# Antibody Fv substitutions against a YCII-related domain-containing protein

The target was a YCII-related domain-containing protein from Candidatus Aeolococcus gillhamiae.

Target sequence: MKYMLLIRSPADTPVRREDMLPRHEKFIEATGRRGKLVDGAELADVTTATTLRRQGNDTIVTDGPHAETKEHLGGYYLIDCADLDEAIEIGRDVPLVDGATLEIRPLVEH

Starting heavy (HC) and light (LC) chains, each numbered sequentially: VH: EVQLVESGGGLMRPGGSLKLSCAASGFTNSINLMSWVRQTPEKRLEWVAYIFDLLNKTYYADTEKGRFTISRDNAKNTLYLQLSSLKIEDTAMYYCVRNKYHNFKDAYWGQGTSVTVSS VL: DIKMTQSPSSMYASLGERVTFTCKASQDVEDLLSWFQQRPGKSPKTLIYRTDKLVDGVPSRFSGSGSGQDYSLTISSLEYEDMGVYFCLQDYDYPYTFGGGTKLELK

The predicted pose of the binder on its target:
Amino acid sequence: MKYMLLIRSPADTPVRREDMLPRHEKFIEATGRRGKLVDGAELADVTTATTLRRQGNDTIVTDGPHAETKEHLGGYYLIDCADLDEAIEIGRDVPLVDGATLEIRPLVEH
Amino acid sequence: EVQLVESGGGLMRPGGSLKLSCAASGFTNSINLMSWVRQTPEKRLEWVAYIFDLLNKTYYADTEKGRFTISRDNAKNTLYLQLSSLKIEDTAMYYCVRNKYHNFKDAYWGQGTSVTVSS
Amino acid sequence: DIKMTQSPSSMYASLGERVTFTCKASQDVEDLLSWFQQRPGKSPKTLIYRTDKLVDGVPSRFSGSGSGQDYSLTISSLEYEDMGVYFCLQDYDYPYTFGGGTKLELK
Repeated sequence: MKYMLLIRSPADTPVRREDMLPRHEKFIEATGRRGKLVDGAELADVTTATTLRRQGNDTIVTDGPHAETKEHLGGYYLIDCADLDEAIEIGRDVPLVDGATLEIRPLVEH
Repeated sequence: EVQLVESGGGLMRPGGSLKLSCAASGFTNSINLMSWVRQTPEKRLEWVAYIFDLLNKTYYADTEKGRFTISRDNAKNTLYLQLSSLKIEDTAMYYCVRNKYHNFKDAYWGQGTSVTVSS
Repeated sequence: DIKMTQSPSSMYASLGERVTFTCKASQDVEDLLSWFQQRPGKSPKTLIYRTDKLVDGVPSRFSGSGSGQDYSLTISSLEYEDMGVYFCLQDYDYPYTFGGGTKLELK
């Protein structure tokens, strides 16, 4: 069963890549060795976002994210594991800065 | 369709230098390991150098330290191997390989580019 | 570096025969072991990953087994297209290392 691990970071706290990259490397190696890592990516800063919104028959294009929040999506992992309990176990090892959150959401299976 | 295409091989004398290229196309994931693997005339396969795409971290085989440099141009989606101080034992077919971390289910190999070092 | 020792170095076999190749690691590689096939003039391709997992599209006559330091690849009934060289690979620790290969030829 596949789960998205969504990393959301505080908008007002700088994330230092040099501090975080070794921790992400450790997570990626450990999760990959277990055969549980499917994919992942780091997202560019939220100021690079573009939002499309349907309004009637038209599409409105605006700069920036869908909503102003204190937390912005910074990256994700995709994992393949047995159940939510295992997804939480794996998620405990995801590096997070203070004030960041990890949202674990299962993919719809068809 | 996914594709890896190597180029830049040739015939060299000992002490020479070459820069190999591997153009990648059709890949849709961002977590991968990209590598140079060589096959000697005796058919032995050896990992030469690695780059983690997400982390941009590099590793080298111990025997190749200081002579070879792996690098990547993300704008061109191209992997490089700079070979320097070539020796006769560097004669091999050089392959570009792309796979996920610790997962060879979807490993992709190019067709290789030939490097011959002789006096 | 982790040394991977393959046996035999070469083998002749007949169509329909059951053949087994072995691969011994110099230390426990915790099932992080893959098998590759290389046909003459071609690049290697993965047959089996993580000891016993068959890549999609690989015929079911191929199977892998083993643990710790000792691994094997079995072809249950040899076919003409199975001729080539077979390599094992460990990805437990850097650098990743291949076995020396087993050349399979038709009798």

All structures and all shifts in binding were computed, and none was checked by experiment.

## CDR-H1, CDR-H2 and the light-chain edge

The first mutant carried HC p.Ile31Leu in CDR-H1, where isoleucine had packed against target Leu37, Asp39 and Gly40. The predicted effect was positive, and this became the best design so far. Leucine lay against target Leu37 and Val38, while HC Ser30 gained a hydrogen bond to target Asp39 and HC Leu54 reached target Ile28 and Gly40. Hydrogen bonds to target Glu25 and Glu29 were lost. Moving the side-chain branch away from the backbone may have seated the loop better along the target strand.

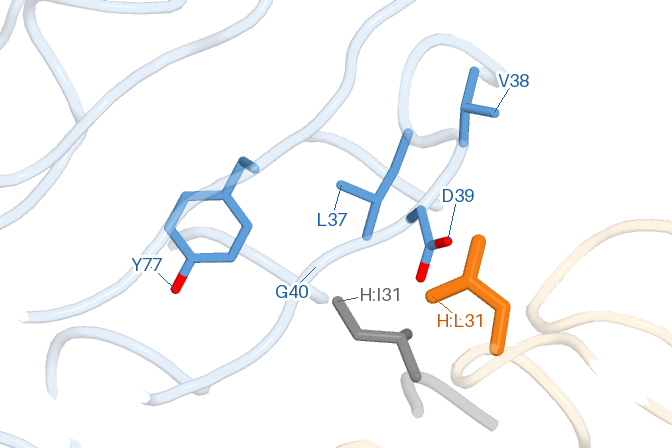
HC p.Ile31Leu near target Leu37 to Gly40 and Tyr77, with the old side chain gray, the new one orange and target residues blue. These views use one predicted model apiece and draw its polar contacts as dashes; the text follows the consensus of the predictions, so the two can differ.

LC p.Leu32Arg replaced a CDR-L1 leucine that rested on target Arg33. Its predicted effect was strongly negative, and it was discarded. The mutant could not be placed reliably on the target, so its contacts are unknown. Repulsion between the two arginines is a plausible cause.

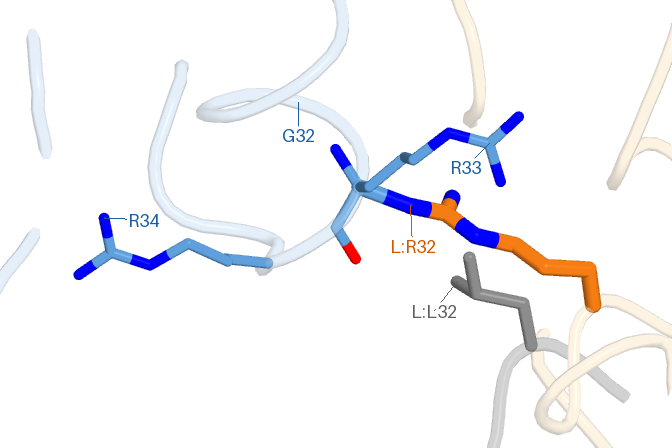
LC p.Leu32Arg beside target Gly32, Arg33 and Arg34.

HC p.Leu54Gln was combined with LC p.Asp93Trp. The CDR-H2 leucine had touched target Ile28 and Gly40, and the CDR-L3 aspartate had formed a salt bridge with target Arg33 while lying near the like-charged Glu29. The pair had a strongly negative predicted effect and was dropped. Glutamine packed on target Ala41 instead, and tryptophan lay against Arg33 with no charge to offer it. Losing the nonpolar contact, the salt bridge or both could account for the result.

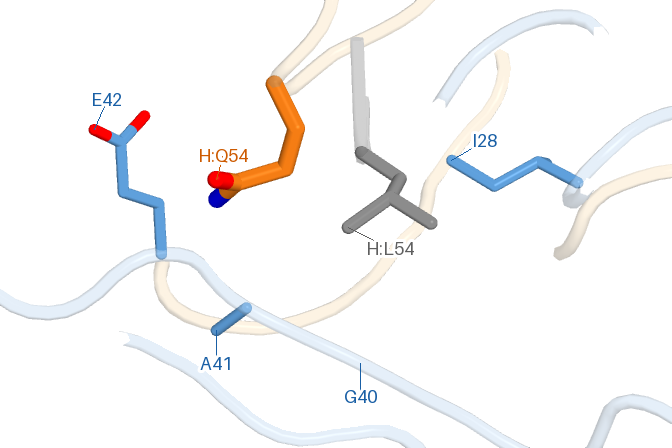
HC p.Leu54Gln with target Ile28, Gly40, Ala41 and Glu42.

HC p.Asn29Ser shortened a CDR-H1 residue that hydrogen-bonded to the backbone of target Val38. The predicted effect was neutral, so asparagine was retained. Serine only grazed target Val38 and Asp39, but HC Tyr101 and His102 gained hydrogen bonds to target Glu29, which may have offset the loss.

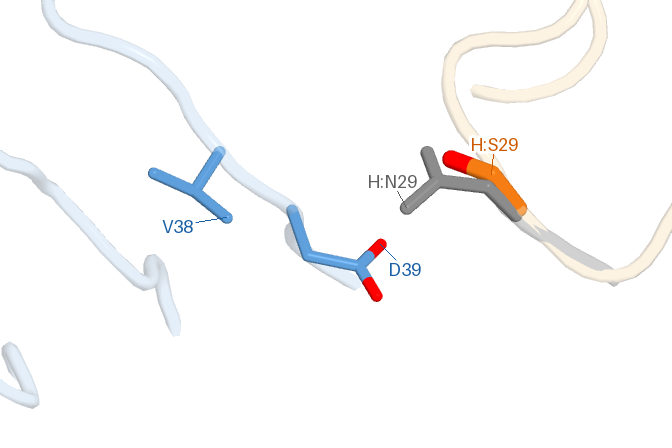
HC p.Asn29Ser next to target Val38 and Asp39.

## Loops around the target helix

The next mutant paired HC p.Ser30Gly with HC p.Tyr101Leu. Serine had hydrogen-bonded to target Asp39 and the Gly40 backbone, and the CDR-H3 tyrosine had covered target Ile28, Glu29 and Gly32. Together they had a positive predicted effect, and both were carried forward in the new best design so far. Glycine bonded to target Asp39 through its backbone, while leucine made only glancing contact with Ile28 and Glu29. HC Asn29 now packed on target Asp39, HC Leu54 reached target Ala41, and HC Tyr59 regained its bond to target Glu25. Smaller residues perhaps let the neighboring loops settle, although neither substitution was tested alone.

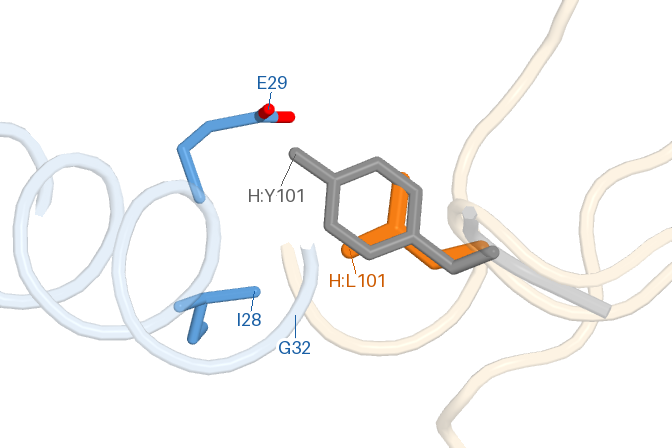
HC p.Tyr101Leu facing target Ile28, Glu29 and Gly32.

In CDR-H2, HC p.Leu55Ser and HC p.Tyr59Gly replaced a leucine lying on target Glu25 and Ile28 and a tyrosine hydrogen-bonded to Glu25. The predicted effect was negative, and neither was kept. Serine supplied its own bond to Glu25 but left Ile28, and glycine made no lasting contact. HC Asn29 and Gly30 also lost their hold on the target strand. The new polar contact apparently did not make up for these losses.

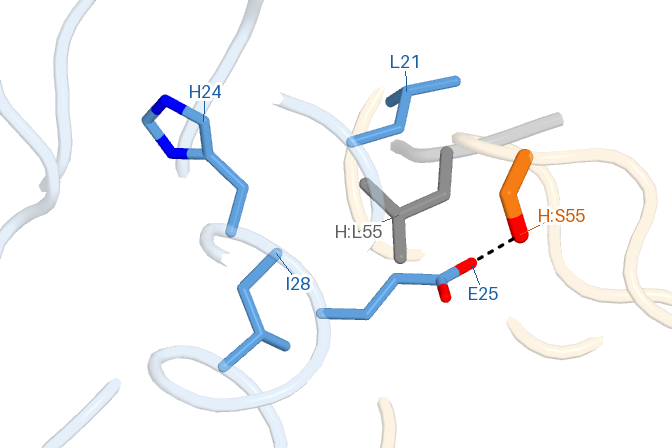
HC p.Leu55Ser among target Leu21, His24, Glu25 and Ile28.

LC p.Arg50Leu was tested with LC p.Tyr92Met. The CDR-L2 arginine had hydrogen-bonded to the backbone of target Gly32 and Arg33, while the CDR-L3 tyrosine had packed on Arg33 and bonded to it through its own backbone. This combination was rejected, with a strongly negative predicted effect. Leucine merely brushed target Arg33 and Gly35, methionine kept the backbone bond without the packing, and the LC Asp93 salt bridge disappeared. Carbonyl groups exposed at the end of a helix favor hydrogen-bond donors, which a leucine side chain lacks, so that may explain part of the loss.

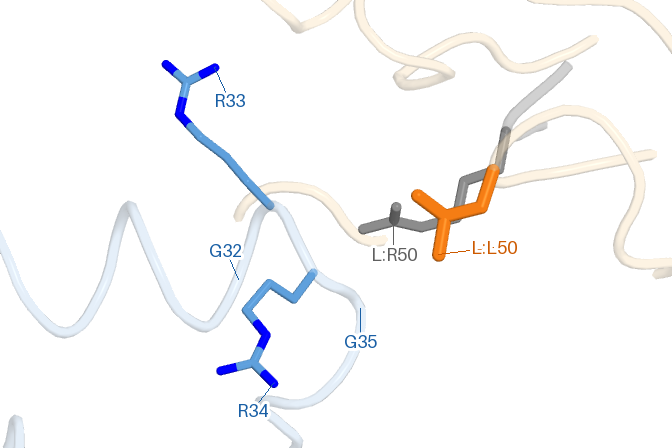
LC p.Arg50Leu beside target Gly32 to Gly35.

HC p.Leu55Phe enlarged the residue on target Glu25 and Ile28, and the accompanying LC p.Tyr94His changed a CDR-L3 residue with no persistent target contact. The predicted effect was negative relative to the best design so far, which stayed in place. Phenylalanine lay on target Leu21, His24 and Ile28, and histidine skimmed target Glu29. HC Asn29 and Gly30 lost their strand contacts, suggesting that the larger ring may have shifted the heavy chain.

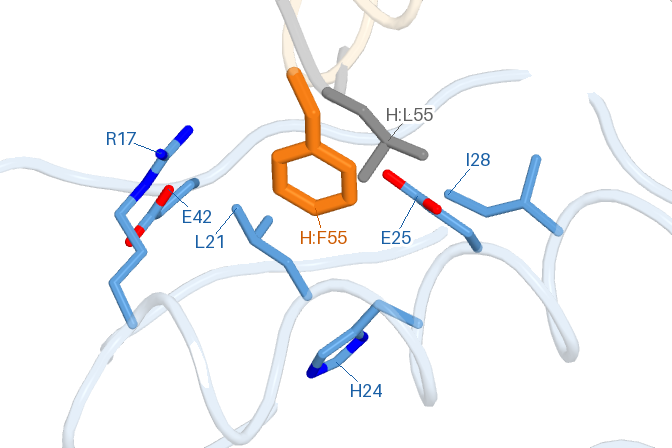
HC p.Leu55Phe with target Leu21, His24, Glu25 and Ile28.

HC p.Leu101Ile and HC p.His102Phe altered adjacent CDR-H3 residues. Leucine had been at the fringe of target Ile28 and Glu29, whereas histidine had hydrogen-bonded to Glu29 and packed on Glu29, Gly32 and Arg33. A negative predicted effect ruled out the pair. Isoleucine packed on Ile28, and phenylalanine preserved the histidine's packing but could not bond to the carboxylate. That missing bond, along with two lost between CDR-H1 and the strand, probably outweighed the added nonpolar contact.

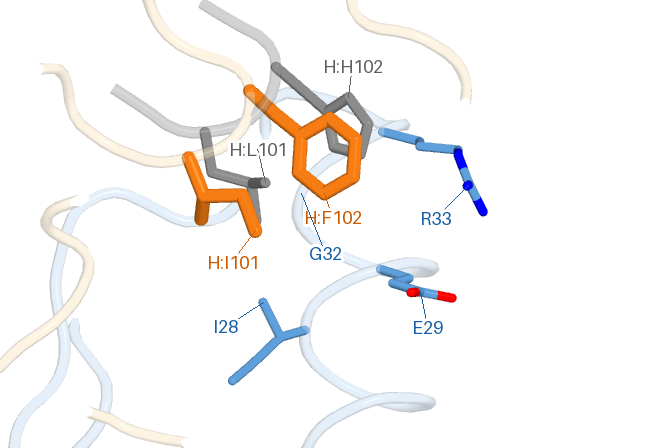
HC p.Leu101Ile and HC p.His102Phe against target Ile28, Glu29, Gly32 and Arg33.

## CDR-H1 along the target strand

HC p.Asn29Asp changed the amide that bonded to the target Val38 backbone and packed on Asp39. It came with LC p.Tyr94Thr, at a position without stable contact. The mutant's predicted effect was negative, and it was set aside. Neither new residue engaged the target, and the hydrogen bonds from HC Gly30 and Tyr59 were lost. Aspartate lacks the amide's donor group and may also have been repelled by target Asp39.

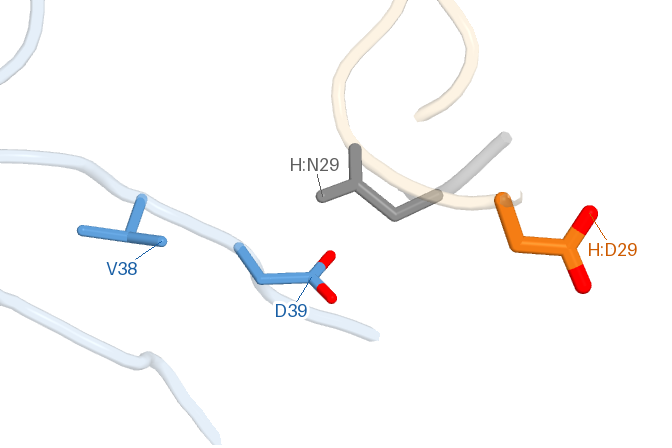
HC p.Asn29Asp near target Val38 and Asp39.

HC p.Gly30Asp added a side chain where the backbone had bonded to target Asp39. With a negative predicted effect, it was not adopted. Aspartate sat only loosely beside target Asp39, Gly40 and Ala41, and HC Asn29 lost its bond to target Val38. Like-charge repulsion or the loss of glycine's backbone freedom could have been responsible.

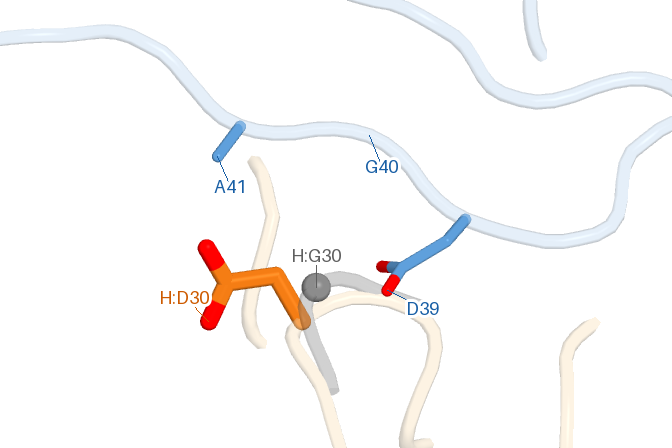
HC p.Gly30Asp alongside target Asp39, Gly40 and Ala41.

HC p.Leu31Arg put a positive charge in place of the leucine that covered target Leu37, Val38 and Asp39. The predicted effect was negative, and leucine stayed. Arginine bonded to the target Gly40 backbone but formed no salt bridge with Asp39, and both the leucine's packing and the HC Asn29 contacts were lost. This position seemed to depend on nonpolar fit despite the acid nearby.

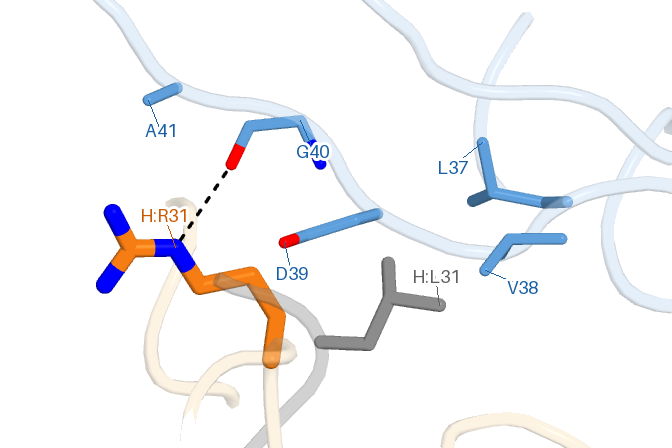
HC p.Leu31Arg with target Leu37 to Ala41.

HC p.Asn29Ser returned together with HC p.Phe52Ile. Asparagine had engaged target Val38 and Asp39, and the CDR-H2 phenylalanine had packed on target Ile28. Here the predicted effect was negative, leaving the best design so far unchanged. Serine made no consistent contact, isoleucine only approached target Glu29, and the LC Asp93 salt bridge was lost. The serine's earlier neutrality points toward loss of the aromatic ring as the cause, but that comparison was made in a different background.

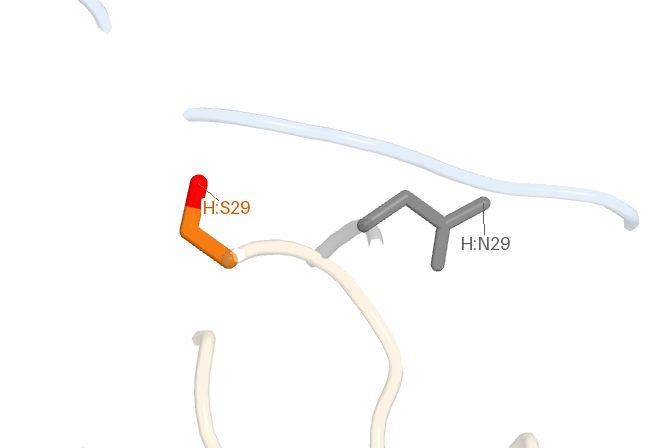
HC p.Asn29Ser, with the old binder overlaid on the new pose and no target residue near enough to draw.

## The strand and the helix end

HC p.Leu54His replaced the leucine spanning target Ile28, Gly40 and Ala41. The substitution had a negative predicted effect and was not retained. Histidine still packed on Gly40 and Ala41 and added a bond to the Gly40 backbone, but it left Ile28, and HC Asn29 and Gly30 lost their strand contacts. As with glutamine earlier, a polar side chain seemed less able to bridge helix and strand.

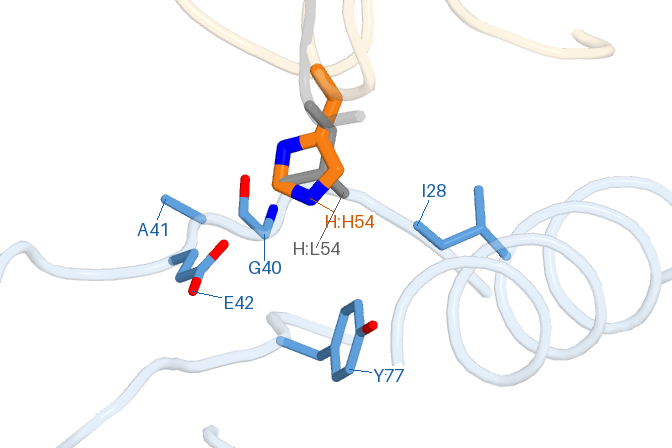
HC p.Leu54His among target Ile28, Gly40, Ala41, Glu42 and Tyr77.

LC p.Arg50Gln changed only the residue bonded to the backbone of target Gly32 and Arg33. Its predicted effect was negative, so arginine remained. Glutamine made no sustained contact, and the other contacts held. Although it can donate hydrogen bonds, it probably lacked the reach and positive charge suited to this helix end.

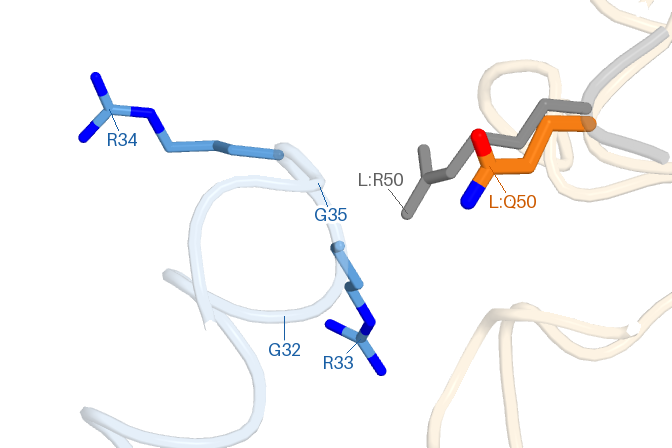
LC p.Arg50Gln next to target Gly32 to Gly35.

HC p.Leu31Glu was paired with LC p.Tyr94Phe. Leucine had packed on target Leu37, Val38 and Asp39, while tyrosine had no regular partner. The predicted effect was negative, and both were discarded. Neither replacement held a target contact, and HC Asn29 and Gly30 disengaged from the strand. A carboxylate on a nonpolar patch beside target Asp39 was the likelier cause, though it was not isolated.

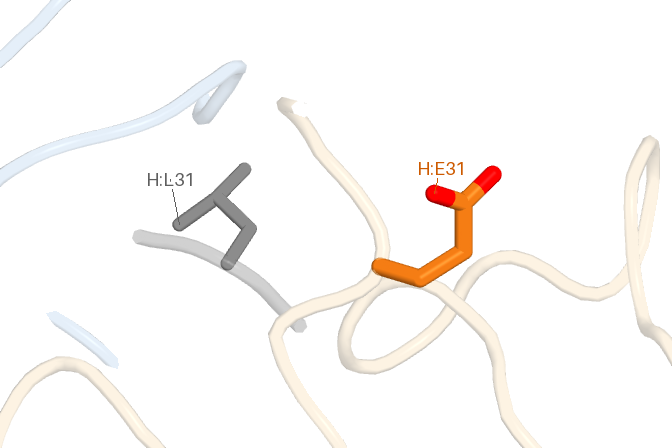
HC p.Leu31Glu, with the old binder superimposed on the new pose and no target residue within drawing range.

## The interface as a whole

The best design overall carried HC p.Ser30Gly, HC p.Ile31Leu and HC p.Tyr101Leu. Their combined predicted effect relative to the starting design was strongly positive, and the modelled interface was of moderate confidence.

Final sequences: VH: EVQLVESGGGLMRPGGSLKLSCAASGFTNGLNLMSWVRQTPEKRLEWVAYIFDLLNKTYYADTEKGRFTISRDNAKNTLYLQLSSLKIEDTAMYYCVRNKLHNFKDAYWGQGTSVTVSS VL: DIKMTQSPSSMYASLGERVTFTCKASQDVEDLLSWFQQRPGKSPKTLIYRTDKLVDGVPSRFSGSGSGQDYSLTISSLEYEDMGVYFCLQDYDYPYTFGGGTKLELK

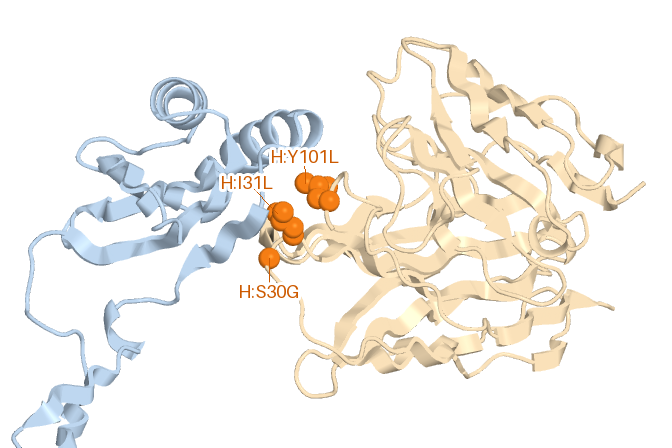
The final complex, with the target pale blue, the binder pale orange and side chains that differ from the start as orange spheres.

Along target Leu37 to Asp39, the predictions favored leucine at HC 31 beside a small, uncharged residue at HC 30, with glycine chosen together with leucine at HC 101. Asparagine at HC 29 bonded to the strand backbone, although serine was tolerated in one background. Around target Ile28, they favored nonpolar packing from HC Phe52, Leu54 and Leu55. The helix's acidic residues were matched by a positive charge and hydrogen-bond donors, with HC Lys57 and Tyr59 at target Glu25 and HC His102 at target Glu29.

At target Gly32 and Arg33, the predictions favored the long, positive LC Arg50 for the backbone, with LC Leu32 and Tyr92 packing on Arg33 and LC Asp93 pairing with its charge. They disfavored arginine at LC 32, acidic residues at HC 29 to 31, either charge at HC 31, and polar replacements for the leucines on target Ile28. A new hydrogen bond generally did not compensate for lost nonpolar packing and a loosened CDR-H1.